# A nanobody against an archaeal PadR family regulator

The target, a PadR family transcriptional regulator from a Candidatus Bathyarchaeota archaeon: MKPELKPTVQERSLKAFLDLAILCALTDHPMTGYEINRLFLKKHRIFIGPSTIYSKLTSMERKGWIECIRNKAGRVYGLTEKGRKIAAKMADITREIQGFIRIMLKCRD

The starting nanobody, 125 residues long: QVQLQESGGGLVQAGGSLRLSCAASGRTFSLKQMGWFRQAPGKEREFVATIFLKGGYTYYTDSVKGRFTISRDNAKNTVYLQMNSLKPDDTAVYYCAAAERYYSGGVKAKHYDYWGQGTQVTVSS

Computed backbone of the complex, before any changes:
Amino acid sequence: MKPELKPTVQERSLKAFLDLAILCALTDHPMTGYEINRLFLKKHRIFIGPSTIYSKLTSMERKGWIECIRNKAGRVYGLTEKGRKIAAKMADITREIQGFIRIMLKCRD
Amino acid sequence: QVQLQESGGGLVQAGGSLRLSCAASGRTFSLKQMGWFRQAPGKEREFVATIFLKGGYTYYTDSVKGRFTISRDNAKNTVYLQMNSLKPDDTAVYYCAAAERYYSGGVKAKHYDYWGQGTQVTVSS
């Protein structure tokens, strides 16, 4: 019998909205995937596997939200104009997420 | 408000070096990105180099990679452009630019909020 994995609500939420969380992390300055994961660990005490971070970064790059800025440190990612526009709508996006979660998880009696 | 003052331009022989300085004053804590652009006579202003002030990452136009180095001194709110192996094609007015919001690449003049008055660099053959 294998042990059951029981992720926290915070960890499940961060993973579910990882692209949005990465956009927010990149608002102030560009970062590597390693620096992003360190930020999540420091700020939220949540570790996201490296392959998951880089897979999401690749997806976001294809969508044009972020762009790779190459230098000696490796792959450094920053917001594009498109990514900035999405980040600017984050208050509205957050409001929509909160509203849907309240409805979805509203239990009767 | 941010003010930018360039210095260090001049006349130099091909193969020589110059170091440009850009001193920022005013509300400099709000800045996220600084860079250098240049404009030769009859040409549009073009991107040369940029530095992201947090993290310290740099980016260069292809024609200056390996020859030019952008750096900064946070204690003096100053950004430098070390220009080595100068060529006559590098002759231009060099402008310092700064932005309160960074953009990846940072290669478009429209992304920069503040500009210096420019300093002439002339490279003779």
């Amino acid at each position: 019998m294998k042990p059951e994995l029981k992720p926290t609500v915070q960890e499940r939420s961060l993973k579910a909205f990882l692209d949005l969380a990465i956009l927010c992390a990149l608002t102030d300055h560009p970062m590597t995937g390693y620096e992003i994961n360190r930020l999540f660990l420091k700020k939220h005490r949540i570790f996201i596997g490296p392959s998951t971070i880089y897979s999401k970064l690749t997806s976001m790059e294809r969508k044009g939200w972020i762009e790779c800025i190459r230098n000696k440190a490796g792959r450094v990612y920053g917001l594009t104009e498109k990514g900035r526009k999405i980040a600017a709508k984050m208050a509205d996006i957050t409001r929509e997420i909160q509203g849907f979660i309240r409805i979805m998880l509203k239990c009767r009696d | 408000q941010v003010q930018l003052q360039e210095s260090g331009g001049g006349l130099v022989q091909a193969g020589g070096s110059l170091r440009l300085s850009c001193a920022a004053s005013g509300r400099t804590f709000s800045l996220k990105q600084m860079g250098w652009f240049r404009q030769a006579p009859g040409k549009e202003r073009e991107f040369v180099a940029t530095i992201f002030l947090k993290g310290g990452y740099t980016y260069y136009t292809d024609s200056v990679k390996g020859r030019f180095t952008i750096s900064r001194d946070n204690a003096k709110n100053t950004v430098y452009l070390q220009m080595n192996s100068l060529k006559p094609d590098d002759t231009a007015v060099y402008y310092c630019a700064a932005a309160e919001r960074y953009y990846s690449g940072g290669v478009k003049a429209k992304h920069y909020d503040y500009w210096g008055q420019g300093t002439q660099v002339t490279v003779s053959s």

The site comprised the target's Leu26–Pro30 stretch, strand residues around Ile69 and Leu79, and the helical residues Glu81 and Arg84. The binder's CDR1 and CDR2 reached Asp28, His29, Pro30 and Ile69, while CDR3 extended from Leu26 across the strands to Glu81. Numbering is sequential along each chain, without an antibody numbering scheme. All structures and outcomes were computed rather than measured, and the predictions may be mistaken.

## 1. Tyr57Trp/Thr58Glu/Tyr102Phe/Lys110Gly

With Tyr57Trp/Thr58Glu/Tyr102Phe/Lys110Gly, the binder was predicted to rank far below the running best, here the starting design. No reliable complex emerged. Previously, the binder's Tyr57 had hydrogen-bonded to target Glu35, Tyr102 had bonded to the backbone of Leu26 and Leu79, and Lys110 had paired with Glu81. Thr58 had only grazed the target. No single substitution could be blamed.

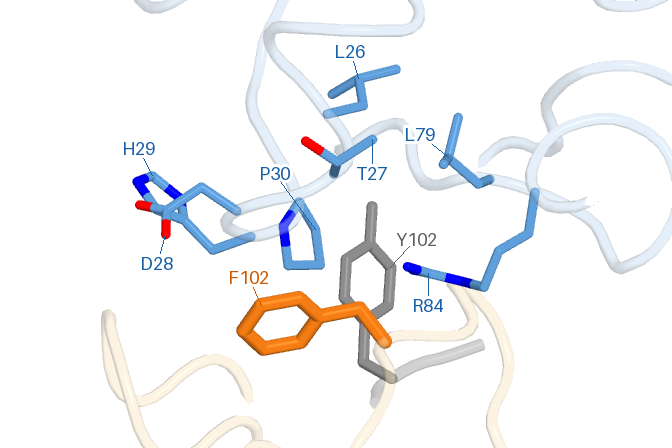
Tyr102Phe near target Leu26, Pro30 and Leu79, with the old side chain gray, the new one orange and the target's residues blue. Each close-up shows one of several predicted models, with close polar atoms joined by dashes; a bond that most other predictions lack is treated as absent in the text.

## 2. Ser104Ala

The Ser104Ala mutant came out as a likely tighter binder and became the running best. This CDR3 position lay against target Ile69 and Gly78 and formed a backbone-to-backbone hydrogen bond with Leu79. Alanine preserved all of this and added packing on Glu67, although binder Lys32 stopped packing on Asp28. The serine hydroxyl had no evident partner, so a methyl group was plausibly cheaper to bury.

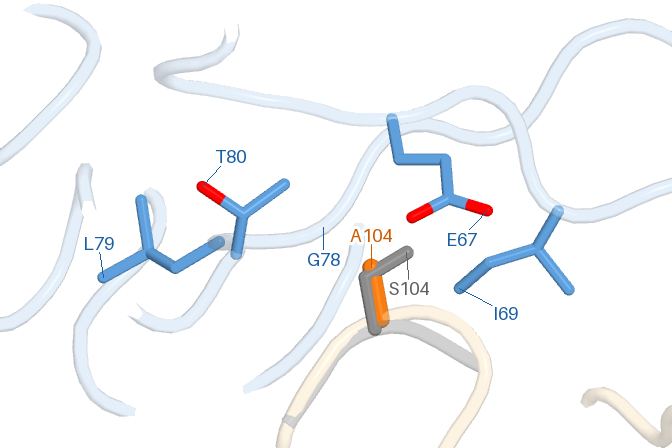
Ser104Ala beside target Glu67, Ile69, Gly78 and Leu79.

## 3. Tyr102Ser

Tyr102Ser was expected to make the binder looser than the running best. The CDR3 tyrosine had nestled among target Leu26, Asp28, His29, Pro30, Gly78, Leu79 and Arg84, hydrogen-bonding to the backbone of both leucines. Serine kept only the bond from its own backbone to Arg84, presumably being too short to reach the rest. New packing of binder Tyr103 on Thr80 did not compensate.

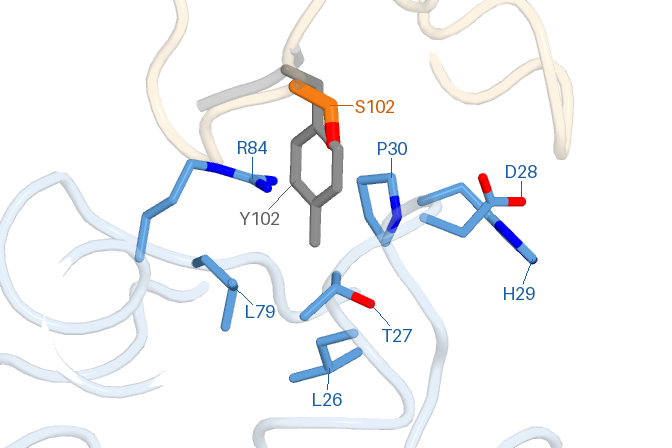
Tyr102Ser among target Leu26, His29, Pro30, Leu79 and Arg84.

## 4. Lys32Gln/Thr58Glu/Tyr102Trp/Tyr103Phe

Relative to the running best, Lys32Gln/Thr58Glu/Tyr102Trp/Tyr103Phe gave a much poorer predicted binder, which could not be placed with confidence. The set removed the CDR1 charge that paired with target Asp28, put an acid near Ile69, enlarged the ring at 102 and took the hydroxyl from the ring lying on Glu81 and Arg84. These effects could not be separated.

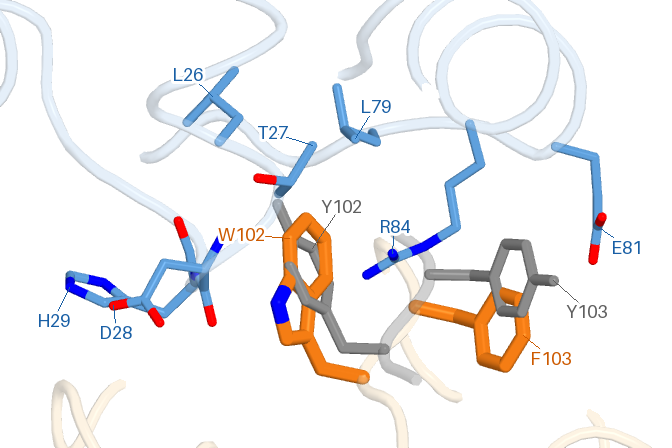
Tyr102Trp and Tyr103Phe near target Leu26, Leu79, Glu81 and Arg84.

## 5. Lys54Tyr

With Lys54Tyr, the binder likely ranked above the running best, and the substitution was carried forward. The CDR2 lysine had packed on target His29 and formed a salt bridge with Asp28. Tyrosine kept only the His29 contact. Elsewhere in the binder, Lys32 lost its own bridge to Asp28 and Tyr102 stopped packing on Leu79. These losses do not explain a gain, but a rigid ring may have suited the histidine better, and exposed salt bridges often contribute little.

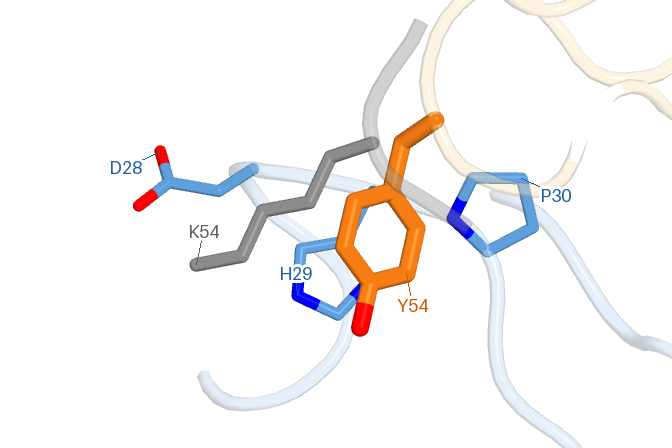
Lys54Tyr beside target Asp28, His29 and Pro30.

## 6. Phe52Tyr/Tyr54Thr/Arg101His/Tyr103Ser

The Phe52Tyr/Tyr54Thr/Arg101His/Tyr103Ser mutant was computed to bind more loosely than the running best. Tyr52 still met target Pro30 and Ile69, Thr54 still met His29, and His101 packed on Arg84 without arginine's like charge. Ser103, however, gave up the tyrosine's packing on Glu81 and Arg84. Binder Lys110 also lost its bridge to Glu81, while Tyr57 regained its bond to Glu35 and Tyr102 its packing on Leu79. Weaker coverage of the helix was a possible cause, though not an isolated one.

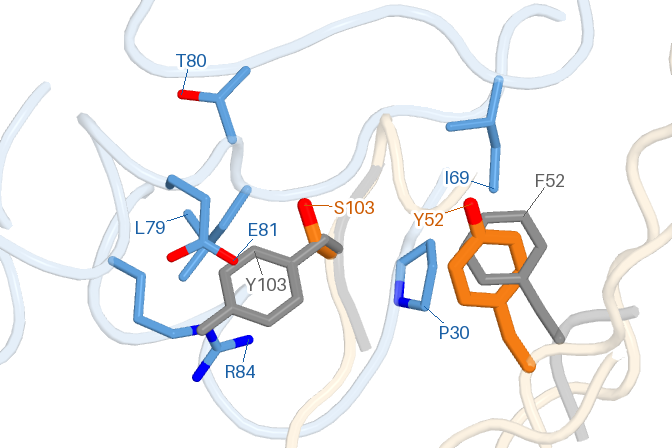
Tyr103Ser and Phe52Tyr with target Pro30, Ile69, Glu81 and Arg84.

## 7. Tyr102Phe

Tyr102Phe likely made the binder far looser than the running best. The ring still packed on target Asp28, His29, Pro30 and Gly78 and added Leu26, but the hydrogen bonds to the backbone of Leu26 and Leu79 disappeared. Since only a hydroxyl had been removed, those bonds appeared central: backbone polar groups are costly to cover without a partner. The contacts alone did not explain why serine, in an earlier background, had cost less.

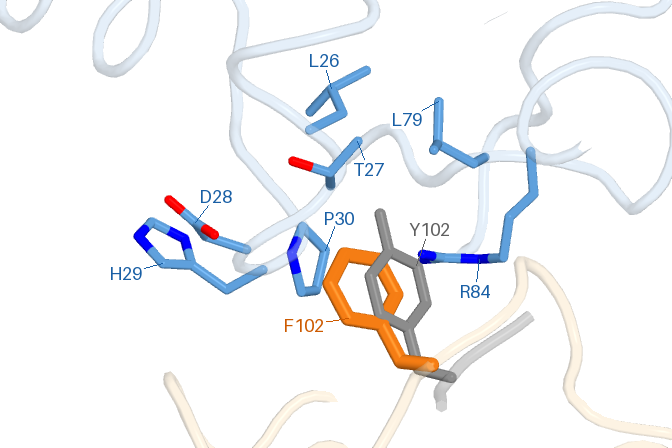
Tyr102Phe among target Leu26, Asp28, His29, Pro30 and Leu79.

## 8. Tyr102Lys

Relative to the running best, Tyr102Lys produced a far poorer binder in the prediction, with no dependable binding geometry. Lysine has length and can donate hydrogen bonds, but it would bring a flexible, charged chain near target Arg84. It probably could not reproduce a flat ring holding a neutral hydroxyl against the Leu26 and Leu79 backbone.

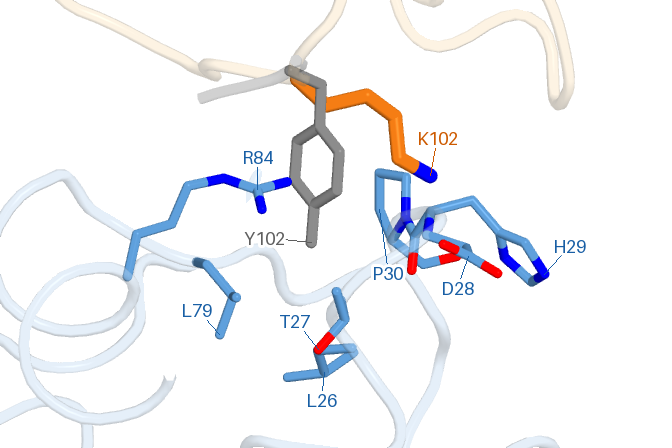
Tyr102Lys, laid onto the earlier design's pose, near target Leu26, Leu79 and Arg84.

## 9. Gly105His

With Gly105His, the binder was predicted to rank alongside the running best, which stayed unchanged. The CDR3 glycine had only brushed target Glu67. Histidine packed on it and hydrogen-bonded both to it and to the Cys68 backbone. Binder Tyr102 and His111 also gained packing, while Ala104 lost Ile69. The new hydrogen bonds may merely have replaced bonds to water.

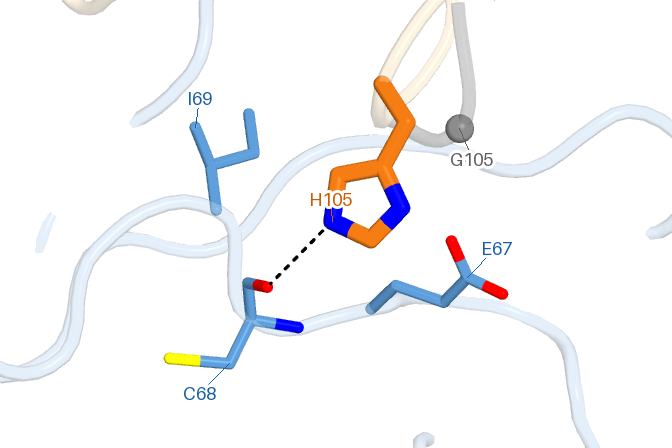
Gly105His beside target Glu67, Cys68 and Ile69.

## 10. Phe52Ile/Gly105Glu/Lys110Arg/His111Gln

The Phe52Ile/Gly105Glu/Lys110Arg/His111Gln mutant emerged as likely tighter and replaced the running best. Ile52 kept target Pro30 but relinquished Ile69. Glu105 packed on Thr80 and hydrogen-bonded to the Glu81 backbone, despite the nearby negative charges of Glu67 and Glu81. Arg110 maintained the salt bridge to Glu81, and Gln111, like the histidine, hardly reached that residue. Binder Lys32 recovered its bridge to Asp28, while Ala104 lost Glu67 and Ile69. The new hold on Thr80 and Glu81 may have helped, but credit belonged to the set.

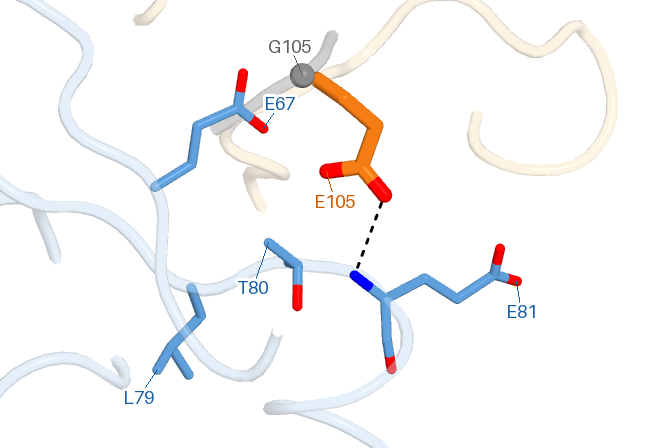
Gly105Glu near target Glu67, Leu79, Thr80 and Glu81.

## 11. Tyr57Asp

Tyr57Asp was predicted to loosen binding relative to the running best. The CDR2 tyrosine had spanned target Pro30, Ile69, Arg70 and Val76, whereas aspartate reached only Ile69. A short, charged side chain was probably a poor cover for this largely nonpolar patch.

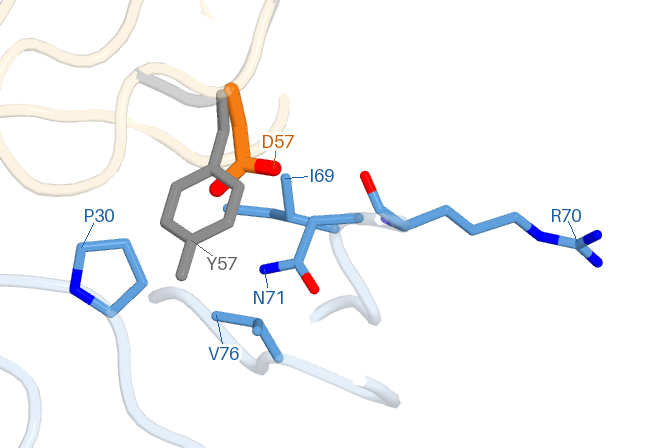
Tyr57Asp against target Pro30, Ile69, Arg70 and Val76.

## 12. Ala109Pro

Relative to the running best, Ala109Pro gave an equivalent predicted binder and was not retained. Neither residue at this CDR3 position made lasting contact with the target. Proline restricts the backbone, but any stiffening of the loop brought no apparent benefit.

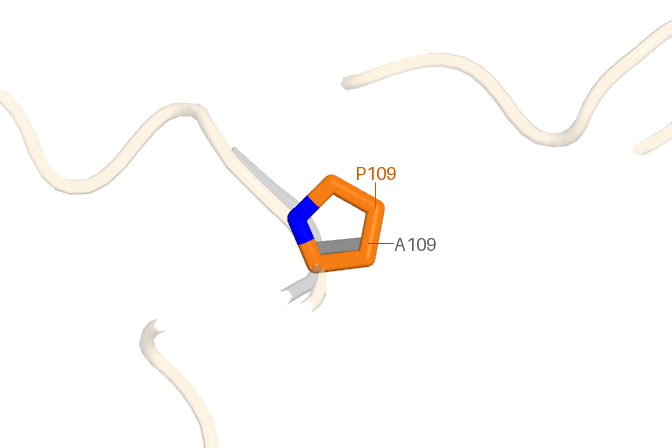
Ala109Pro, with no target residue close enough to be drawn.

## 13. Tyr102Trp

With Tyr102Trp, the binder likely fell far below the running best, and no credible complex was obtained. The larger indole probably could not fit between target Leu26, Pro30 and Gly78 while supplying the backbone bonds that tyrosine had made. This substitution might therefore have been enough to account for mutant 4.

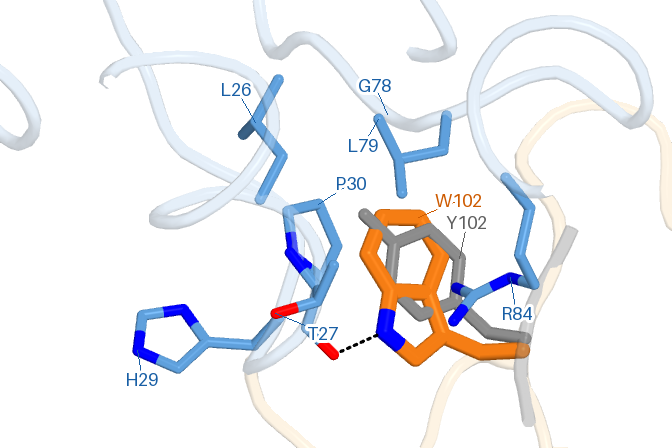
Tyr102Trp among target Leu26, His29, Pro30, Gly78 and Leu79.

## 14. Tyr57Met

The Tyr57Met mutant was modelled as a looser binder than the running best. Methionine touched the same target residues as tyrosine (Pro30, Ile69, Arg70 and Val76), so lost partners did not explain the result. A flexible chain may have covered the patch less snugly than a flat ring.

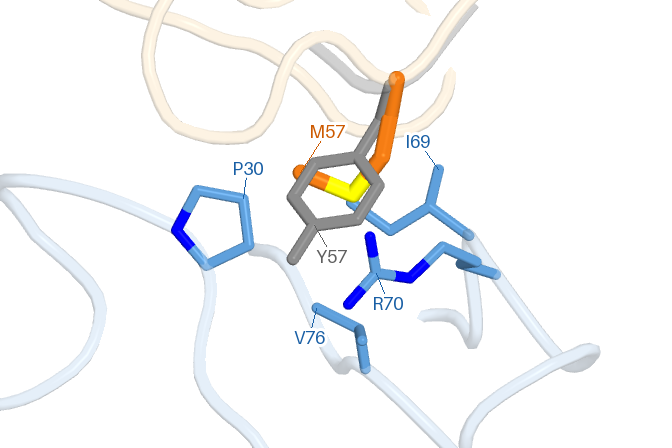
Tyr57Met against target Pro30, Ile69, Arg70 and Val76.

## 15. Tyr54Arg/Arg101Lys/Tyr102Leu/Tyr103Asp

Tyr54Arg/Arg101Lys/Tyr102Leu/Tyr103Asp likely made the binder much looser than the running best, leaving its placement uncertain. The set removed the rings on target His29, on the Leu26–Pro30 stretch and on Glu81 and Arg84, while keeping a positive charge at 101. Leucine could not supply the hydroxyl at 102, making it a strong suspect, though it was never tested alone.

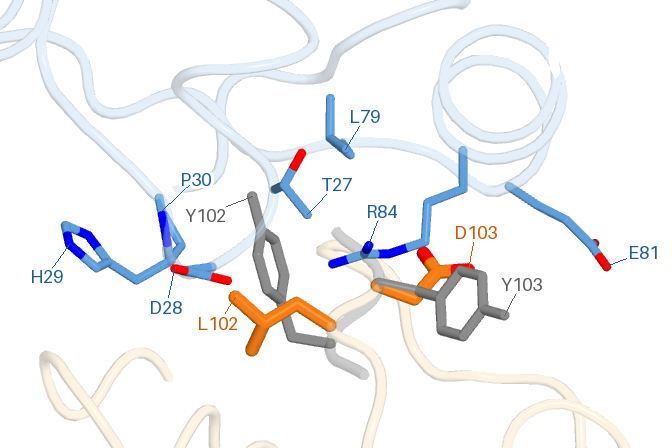
Tyr102Leu and Tyr103Asp, laid onto the earlier design's pose, near target Pro30, Leu79, Glu81 and Arg84.

## 16. Lys108Arg

Relative to the running best, Lys108Arg left predicted binding about the same and was not adopted. The CDR3 lysine had formed a salt bridge with target Glu81, which arginine only skimmed. Binder Gln111 gained a hydrogen bond to that glutamate, suggesting that one polar partner could stand in for another.

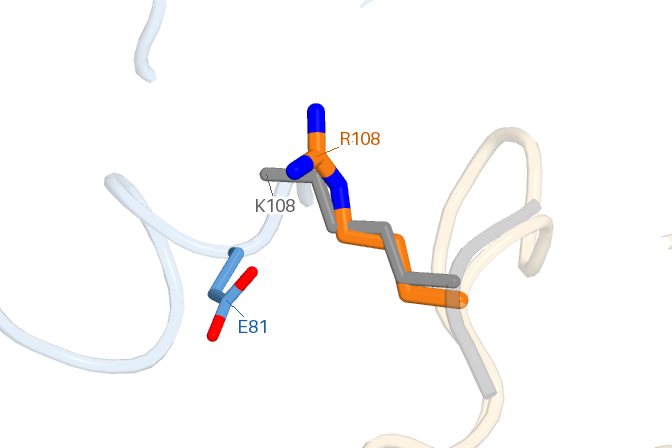
Lys108Arg beside target Glu81.

## 17. Tyr57Trp

With Tyr57Trp, the binder was predicted to rank far below the running best. Tryptophan still packed on target Pro30, Ile69 and Val76 and lost only Arg70, a modest change for so large a drop. Together with aspartate and methionine, it suggested that the patch favored tyrosine's particular size and shape over nonpolar bulk as such.

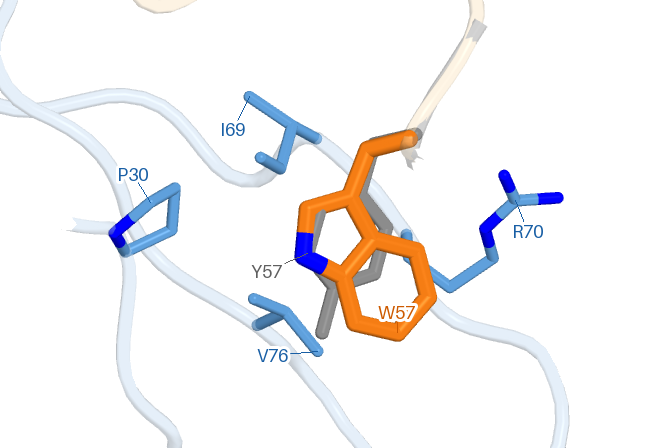
Tyr57Trp against target Pro30, Ile69, Arg70 and Val76.

## The resulting design

The best design overall was mutant 10, which carried Phe52Ile/Lys54Tyr/Ser104Ala/Gly105Glu/Lys110Arg/His111Gln. It had a confidently modelled interface and was predicted to bind far better than the start.

Its sequence: QVQLQESGGGLVQAGGSLRLSCAASGRTFSLKQMGWFRQAPGKEREFVATIILYGGYTYYTDSVKGRFTISRDNAKNTVYLQMNSLKPDDTAVYYCAAAERYYAEGVKARQYDYWGQGTQVTVSS

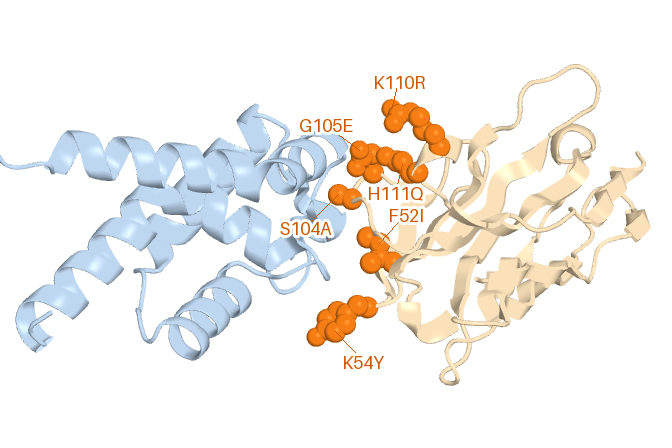
The whole final complex, with the target pale blue, the binder pale orange and the side chains that differ from the start as orange spheres.

## What the target wants from a binder

The predictions favored, above all, tyrosine at binder position 102, with its ring against the target's Leu26–Pro30 stretch and its hydroxyl reaching the backbone of Leu26 and Leu79. They also favored tyrosine at 57, over Pro30, Ile69, Arg70 and Val76. Tyrosine was preferred to lysine at 54, against His29, and alanine to serine at 104, where the binder's backbone paired with Leu79.

Less firmly, they supported a nonpolar residue at 52 on Pro30, a ring at 103 over Glu81 and Arg84, and basic residues facing Asp28 and Glu81. Glutamate at 105 was favored only as part of a set.

The changes to avoid were replacements of Tyr102 or Tyr57, even by other aromatics. Histidine at 105, arginine at 108 and proline at 109 were tolerated but offered no predicted gain.